A binder for this site on the arginine repressor from Bacillota had to cover a chemically mixed surface, where nonpolar side chains lay among charged groups, serines and exposed backbone. Burying the greasy parts had to be balanced against leaving polar groups without water or a partner.

Target sequence: MMYTKKRRLEKILELIEKQNIQTQDELVTYLNEAGYNVTQATVSRDIKNLRLVKVALDNNVFVYARSEQTNQKNFDEKLREVFSSSVISINPAGNIIVVKTISGAAQAAASAIDKAGFREIVGSIAGDDTIMIVTKTEKHSEYVCSKLSEMRS

Starting binder, an 82-residue minibinder: SDRIRRLLERFKRAQSEEELEEAFVEAYQEAVRMLLRGERLSPEERRLAEEFGREARRKGIDRRELRVYELIYELLLEMQAQ

In silico complex, binder last:
Amino acid sequence: MMYTKKRRLEKILELIEKQNIQTQDELVTYLNEAGYNVTQATVSRDIKNLRLVKVALDNNVFVYARSEQTNQKNFDEKLREVFSSSVISINPAGNIIVVKTISGAAQAAASAIDKAGFREIVGSIAGDDTIMIVTKTEKHSEYVCSKLSEMRS
Amino acid sequence: SDRIRRLLERFKRAQSEEELEEAFVEAYQEAVRMLLRGERLSPEERRLAEEFGREARRKGIDRRELRVYELIYELLLEMQAQ
């Protein structure tokens, strides 16, 4: 089966999370064992592209890991994808916004909304498939609703 | 832990689409709770969560639900790498 660059990079990230990989040669070995047919030059470029760093474990052992800047960006991007993948509808009702989600996803989708940090939101609650958001005014509700619709896209 | 194992066994034993969906949603909500509380997965819990994802794909769980489950699992792993 053909392997894309995307699948190779994802495998690298998986490997460094599950294994204590200390050297580029180890990473090359693991990738070749998984069938990716890579050279050290390819892995060196992948390490740069992924912005991997070496971090200390114990006893002067250093392993490859994502940088904190890259981890924060990836976390935020995945959280936004949780929102876009789970939200079914977003509807204003005066100064309340009702967000419907797939079953069981309301709390996760609400976490994405909280991360977005809207000052206009007074508060919200999330059930199983519904988020209710309260704003101070109807204009605030319309604004937030438009922004949430943009996050969905 | 024992909760994740029990959920997986219930999911495997499900005999109807409704039972299958209920077990998956419960496991999914557990993963969401862990994420929101910043809880870590033990090695055994990681293994069970991965097995859950494979079983869900094999049994034809809805694509949107499966994608959200996969994202939550990835977020849990990313928290633990920090």
């Amino acid at each position: 089966m053909m392997y894309t660059k995307k699948r190779r990079l994802e495998k690298i990230l998986e490997l460094i999370e599950k294994q204590n990989i200390q050297t580029q040669d180890e990473l090359v070995t693991y990738l070749n064992e998984a069938g990716y047919n890579v050279t050290q030059a390819t892995v060196s470029r992948d390490i740069k592209n992924l912005r991997l760093v070496k971090v200390a474990l114990d006893n002067n052992v250093f392993v490859y890991a994502r940088s904190e800047q890259t981890n924060q960006k990836n976390f935020d991007e995945k959280l936004r994808e949780v929102f876009s993948s789970s939200v079914i509808s977003i509807n204003p009702a005066g100064n309340i916004i009702v967000v419907k989600t797939i079953s069981g996803a309301a709390q996760a989708a609400a976490s994405a909304i909280d991360k977005a940090g809207f000052r206009e939101i007074v508060g919200s609650i999330a059930g199983d498939d519904t988020i209710m958001i309260v704003t101070k005014t109807e204009k605030h509700s319309e604004y937030v609703c438009s922004k949430l619709s943009e996050m969905r896209s | 832990s024992d909760r994740i194992r029990r959920l997986l066994e219930r999911f495997k034993r499900a005999q109807s689409e409704e039972e299958l969906e209920e077990a998956f949603v419960e496991a999914y909500q557990e993963a969401v709770r862990m994420l929101l509380r910043g809880e870590r997965l033990s090695p055994e819990e990681r293994r069970l969560a991965e097995e859950f994802g494979r079983e869900a794909r094999r049994k034809g769980i809805d694509r949107r639900e499966l994608r959200v489950y996969e994202l939550i699992y990835e977020l849990l792993l990313e928290m633990q790498a920090q």

All structures and outcomes here were computed, and none was checked by experiment. The binder met the target through its second and fourth helices. Every substitution was made in the binder, on the best design so far, called the reference.

R64A+E65Q left predicted binding about level. R64 had hydrogen-bonded to the backbone of target S85, whereas alanine only grazed S85 and I102. Glutamine at 65 touched target I102 as glutamate had. The starting design remained the reference.

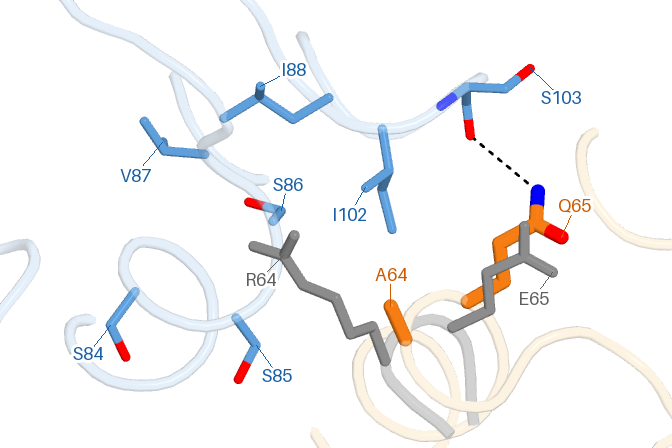
R64A+E65Q near target S85 and I102, with old side chains in gray, new ones in orange and target residues in blue. In every panel, a dashed line is a polar contact in that particular model; the discussion ignores those that don't recur across predictions.

V32F+S42T was a far better predicted binder and became the reference. V32, on the second helix, had reached only target A108, but phenylalanine spread across Q107, A108 and S111. Binder V25 and Y28 gained contacts with target S103, while E65 and M79 lost theirs with the target. Loop position 42 made no lasting contact before or after, so the ring was the likelier cause, though neither substitution was tested alone.

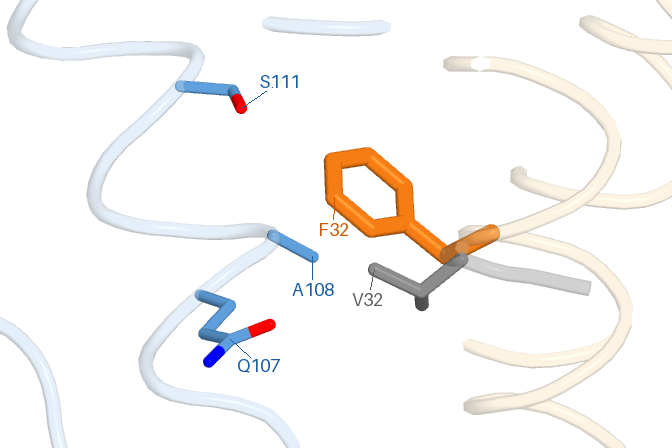
V32F beside target Q107, A108 and S111.

R64Y+L71K scored far below the reference, and the model could not place the binder reliably. In the reference, R64 hydrogen-bonded to the backbone of target S85 and V87, and L71 rested against target E81 and V82. Either the loss of arginine or a new charge beside valine could have been responsible.

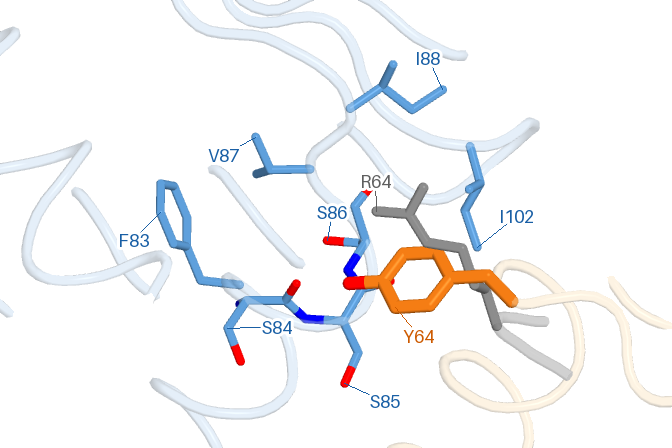
R64Y laid onto the earlier pose, near target S85, V87 and I102.

With L35F, predicted affinity fell steeply. Leucine on the second helix had lain against target F75, and the variant had no dependable pose. The gap may have been too tight for a second aromatic ring.

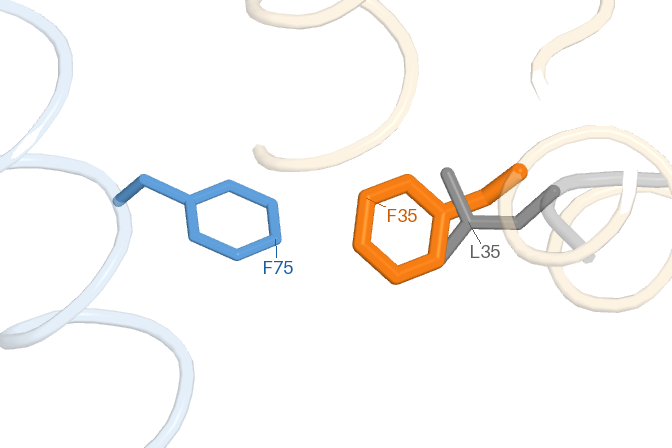
L35F next to target F75.

R64Y alone was much less likely to bind, by the model, which again found no trustworthy placement. Tyrosine could not reproduce arginine's flexible reach and multiple hydrogen-bond donors. This substitution was enough to account for the earlier paired result, leaving the effect of L71K unknown.

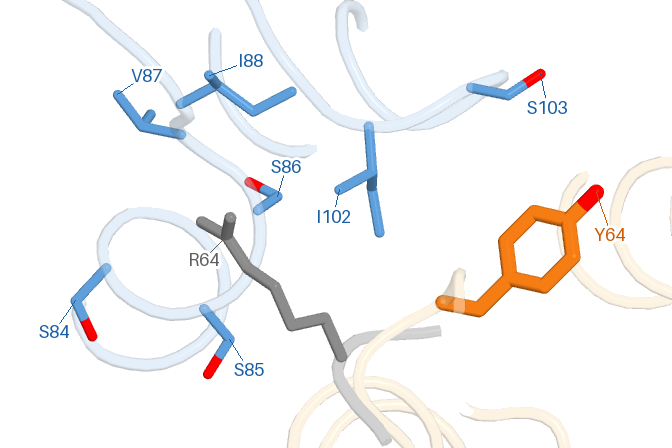
R64Y superimposed on the earlier pose, by target S85, V87 and I102.

L75I sent computed binding sharply down. Leucine on the fourth helix had touched target F75, K78 and L79, and isoleucine no longer reached L79. The two are isomers, so shape probably mattered: isoleucine branches next to the backbone, carries less bulk at its tip and suits a helix less well.

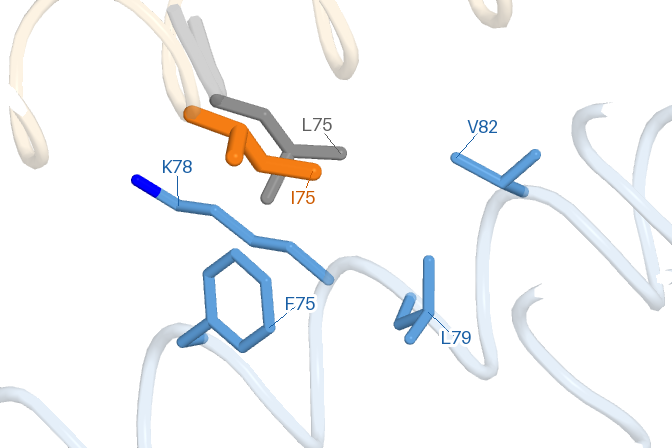
L75I among target F75, K78, L79 and V82.

Y28K was a much poorer predicted binder. Lysine kept the hydrogen bond to the backbone of target S103 but lost tyrosine's contact with A105. A hydrogen bond gained between binder Q29 and target D128 did not compensate, suggesting that the ring's flat surface mattered beyond its polar tip.

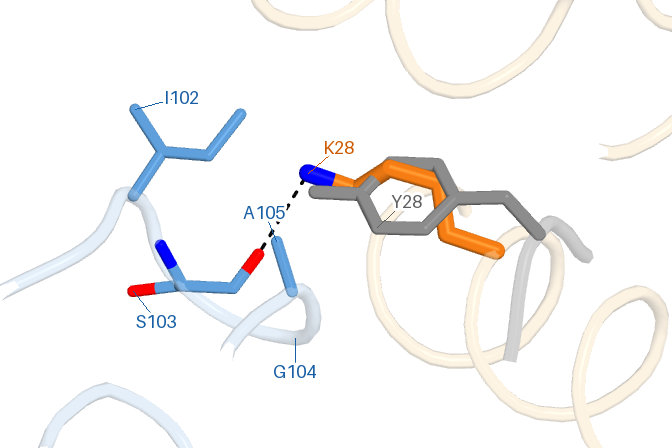
Y28K beside target S103, G104 and A105.

R64E scored far below the reference and yielded no credible complex. Arginine can donate hydrogen bonds to backbone carbonyls, such as those of target S85 and V87, whereas a carboxylate cannot and would probably be repelled by them.

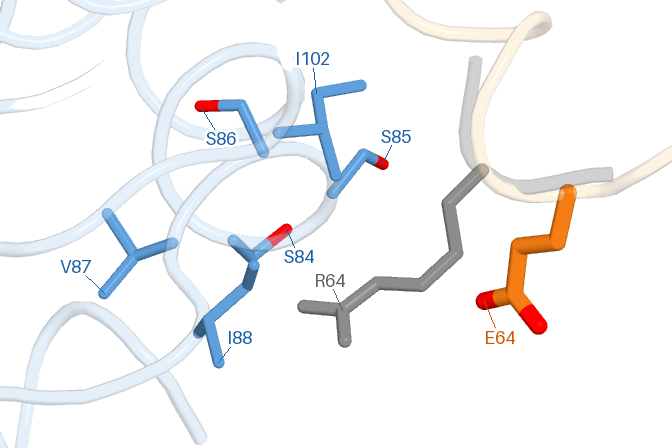
R64E facing target S85, V87 and I102.

E78W lowered predicted affinity greatly. Binder E78 had formed a salt bridge with target K78, and with tryptophan the binder's position became uncertain. The lost charge pair and the bulky indole were both possible causes, which this design could not separate.

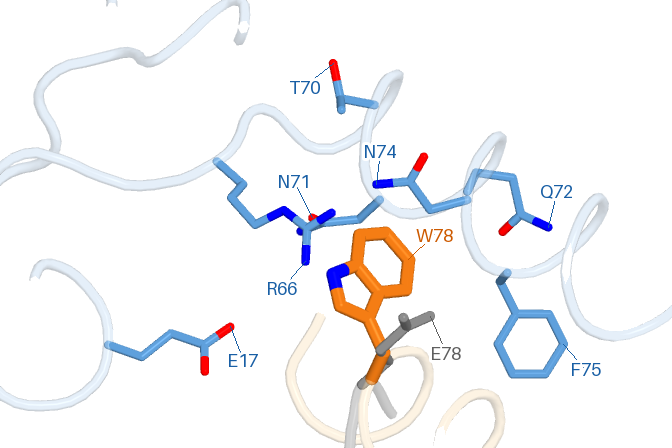
E78W laid onto the earlier pose, near target N71, N74 and F75.

With I72M, computed binding went down a long way. Isoleucine had only brushed target V82 and A108, while methionine pressed against both and reached A105. The added contacts did not explain the drop, although isoleucine may have been supporting the binder's own helix packing.

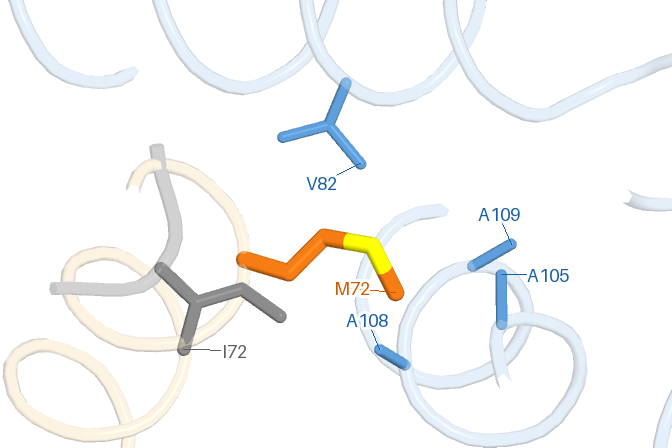
I72M among target V82, A105 and A108.

I72F was also far less likely to bind, by the model, and had no reliable pose. Together with the methionine result, this suggested that the space beside target V82 and A108 suited a compact side chain better than a longer one.

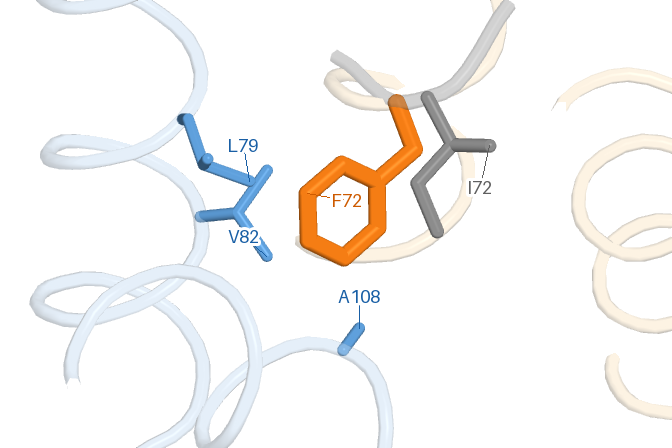
I72F overlaid on the earlier pose, near target L79, V82 and A108.

R64Y+E74R scored far below the reference, with no convincing placement. Binder E74 had lain against target K78, so arginine would have brought like charges together. Since R64Y had been very damaging alone, however, nothing could be concluded about E74R.

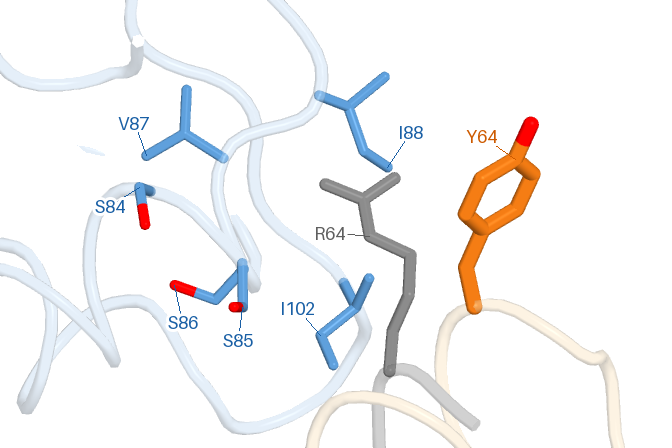
R64Y near target S85, V87 and I102.

R64K made a far poorer predicted binder, again without a settled pose. Lysine kept the positive charge, so in this reference the guanidinium group's reach to the backbone of target S85 and V87 seemed to matter. Yet alanine had been tolerated alongside E65Q in the starting design, so the need for arginine probably depended on the rest of the interface.

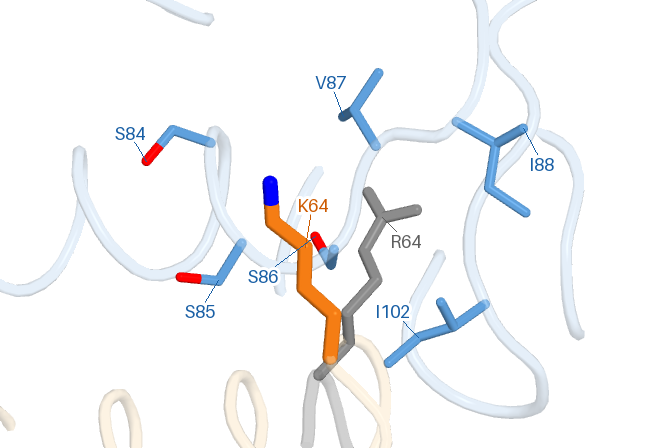
R64K laid onto the earlier pose, by target S85, V87 and I102.

On F32I, predicted affinity fell heavily. Isoleucine gave up the ring's contacts with target Q107, A108 and S111 and merely skimmed G104. The binder shifted, and its V25 and Y28 lost their hold on the target. New contacts from binder L36 to target Q107 and from R64 to S84 and S85 did not make up for this, supporting the idea that the ring anchored the second helix.

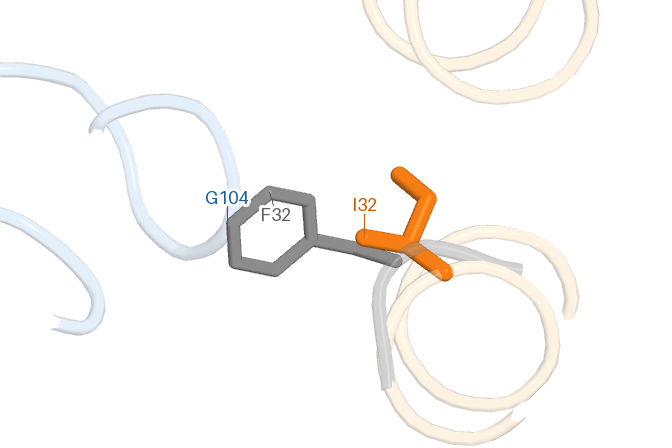
F32I near target G104, with the old binder laid onto the new pose.

L75M scored above the reference and replaced it. Methionine touched the same target residues as leucine, F75, K78 and L79, while binder R64 lost its bond to the S85 backbone and V68 its contact with I102. These changes did not explain the gain. A flexible, unbranched chain may simply have fitted better, consistent with isoleucine's poor showing here.

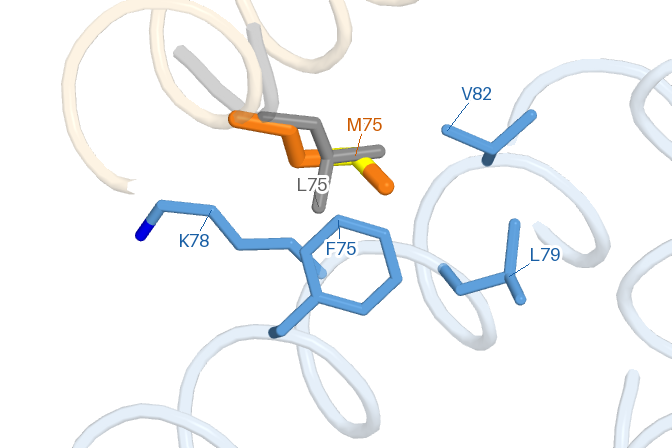
L75M among target F75, K78, L79 and V82.

R67Y+I72F drove computed binding far down. Tyrosine traded R67's salt bridge with target E81 for a hydrogen bond and contact with E81 and S85, while phenylalanine settled against target V82 and A108. Elsewhere, binder Y28 lost target A105, R64 its bond to V87, and V68 its contact with S86. Because I72F had already fared badly alone on the previous reference, the share due to R67Y was unclear.

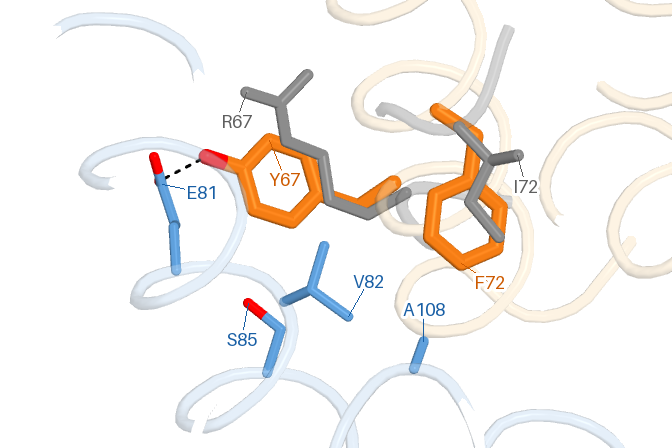
R67Y+I72F near target E81, V82, S85 and A108.

With E78I, predicted affinity rose, and the substitution was kept. The salt bridge to target K78 disappeared, but isoleucine still touched that lysine and added N71, N74 and F75. A moderate nonpolar side chain apparently offered more than the exposed charge pair, which suggested that tryptophan's problem had been its bulk.

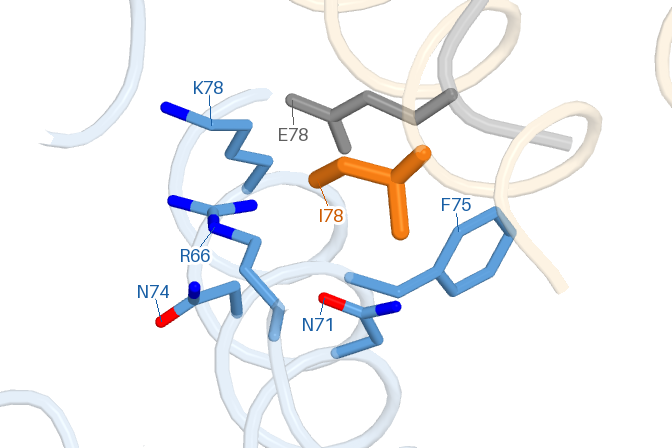
E78I beside target N71, N74, F75 and K78.

The best design overall carried V32F+S42T+L75M+E78I. It was a far better predicted binder than the start, and its interface was modelled with confidence.

Final sequence: SDRIRRLLERFKRAQSEEELEEAFVEAYQEAFRMLLRGERLTPEERRLAEEFGREARRKGIDRRELRVYELIYEMLLIMQAQ

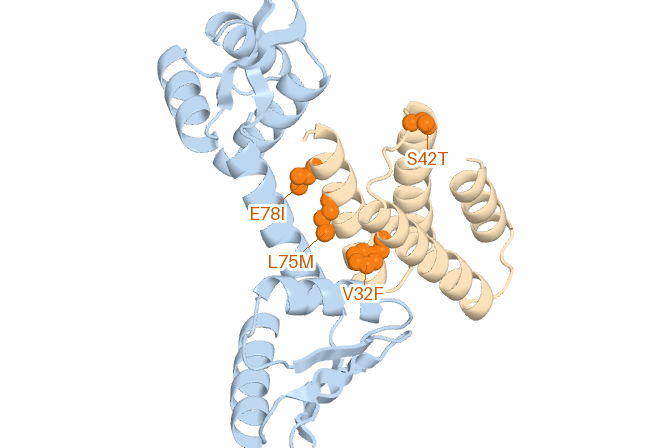
The final complex, with the target in pale blue, the binder in pale orange and side chains differing from the start as orange spheres.

On the binder's second helix, the predictions favored aromatic rings: F32 across target Q107, A108 and S111, and Y28 along S103 to A105, with a hydrogen bond to the backbone. Around target F75 they favored aliphatic or flexible nonpolar side chains, namely binder L35, M75 and I78. Binder R67 and E74 paired with target E81 and K78, while V68 and L71 covered the stretch from K78 to S86, though none of these four was varied alone. Once F32 was present, arginine was preferred to every alternative tried at 64, even though it retained only its contact with target I102 in the final model.

The predictions argued against large rings at binder positions 35 and 78, longer side chains at 72, isoleucine at 32 or 75, and lysine at 28. Close fit appeared to count for more than simply adding nonpolar bulk.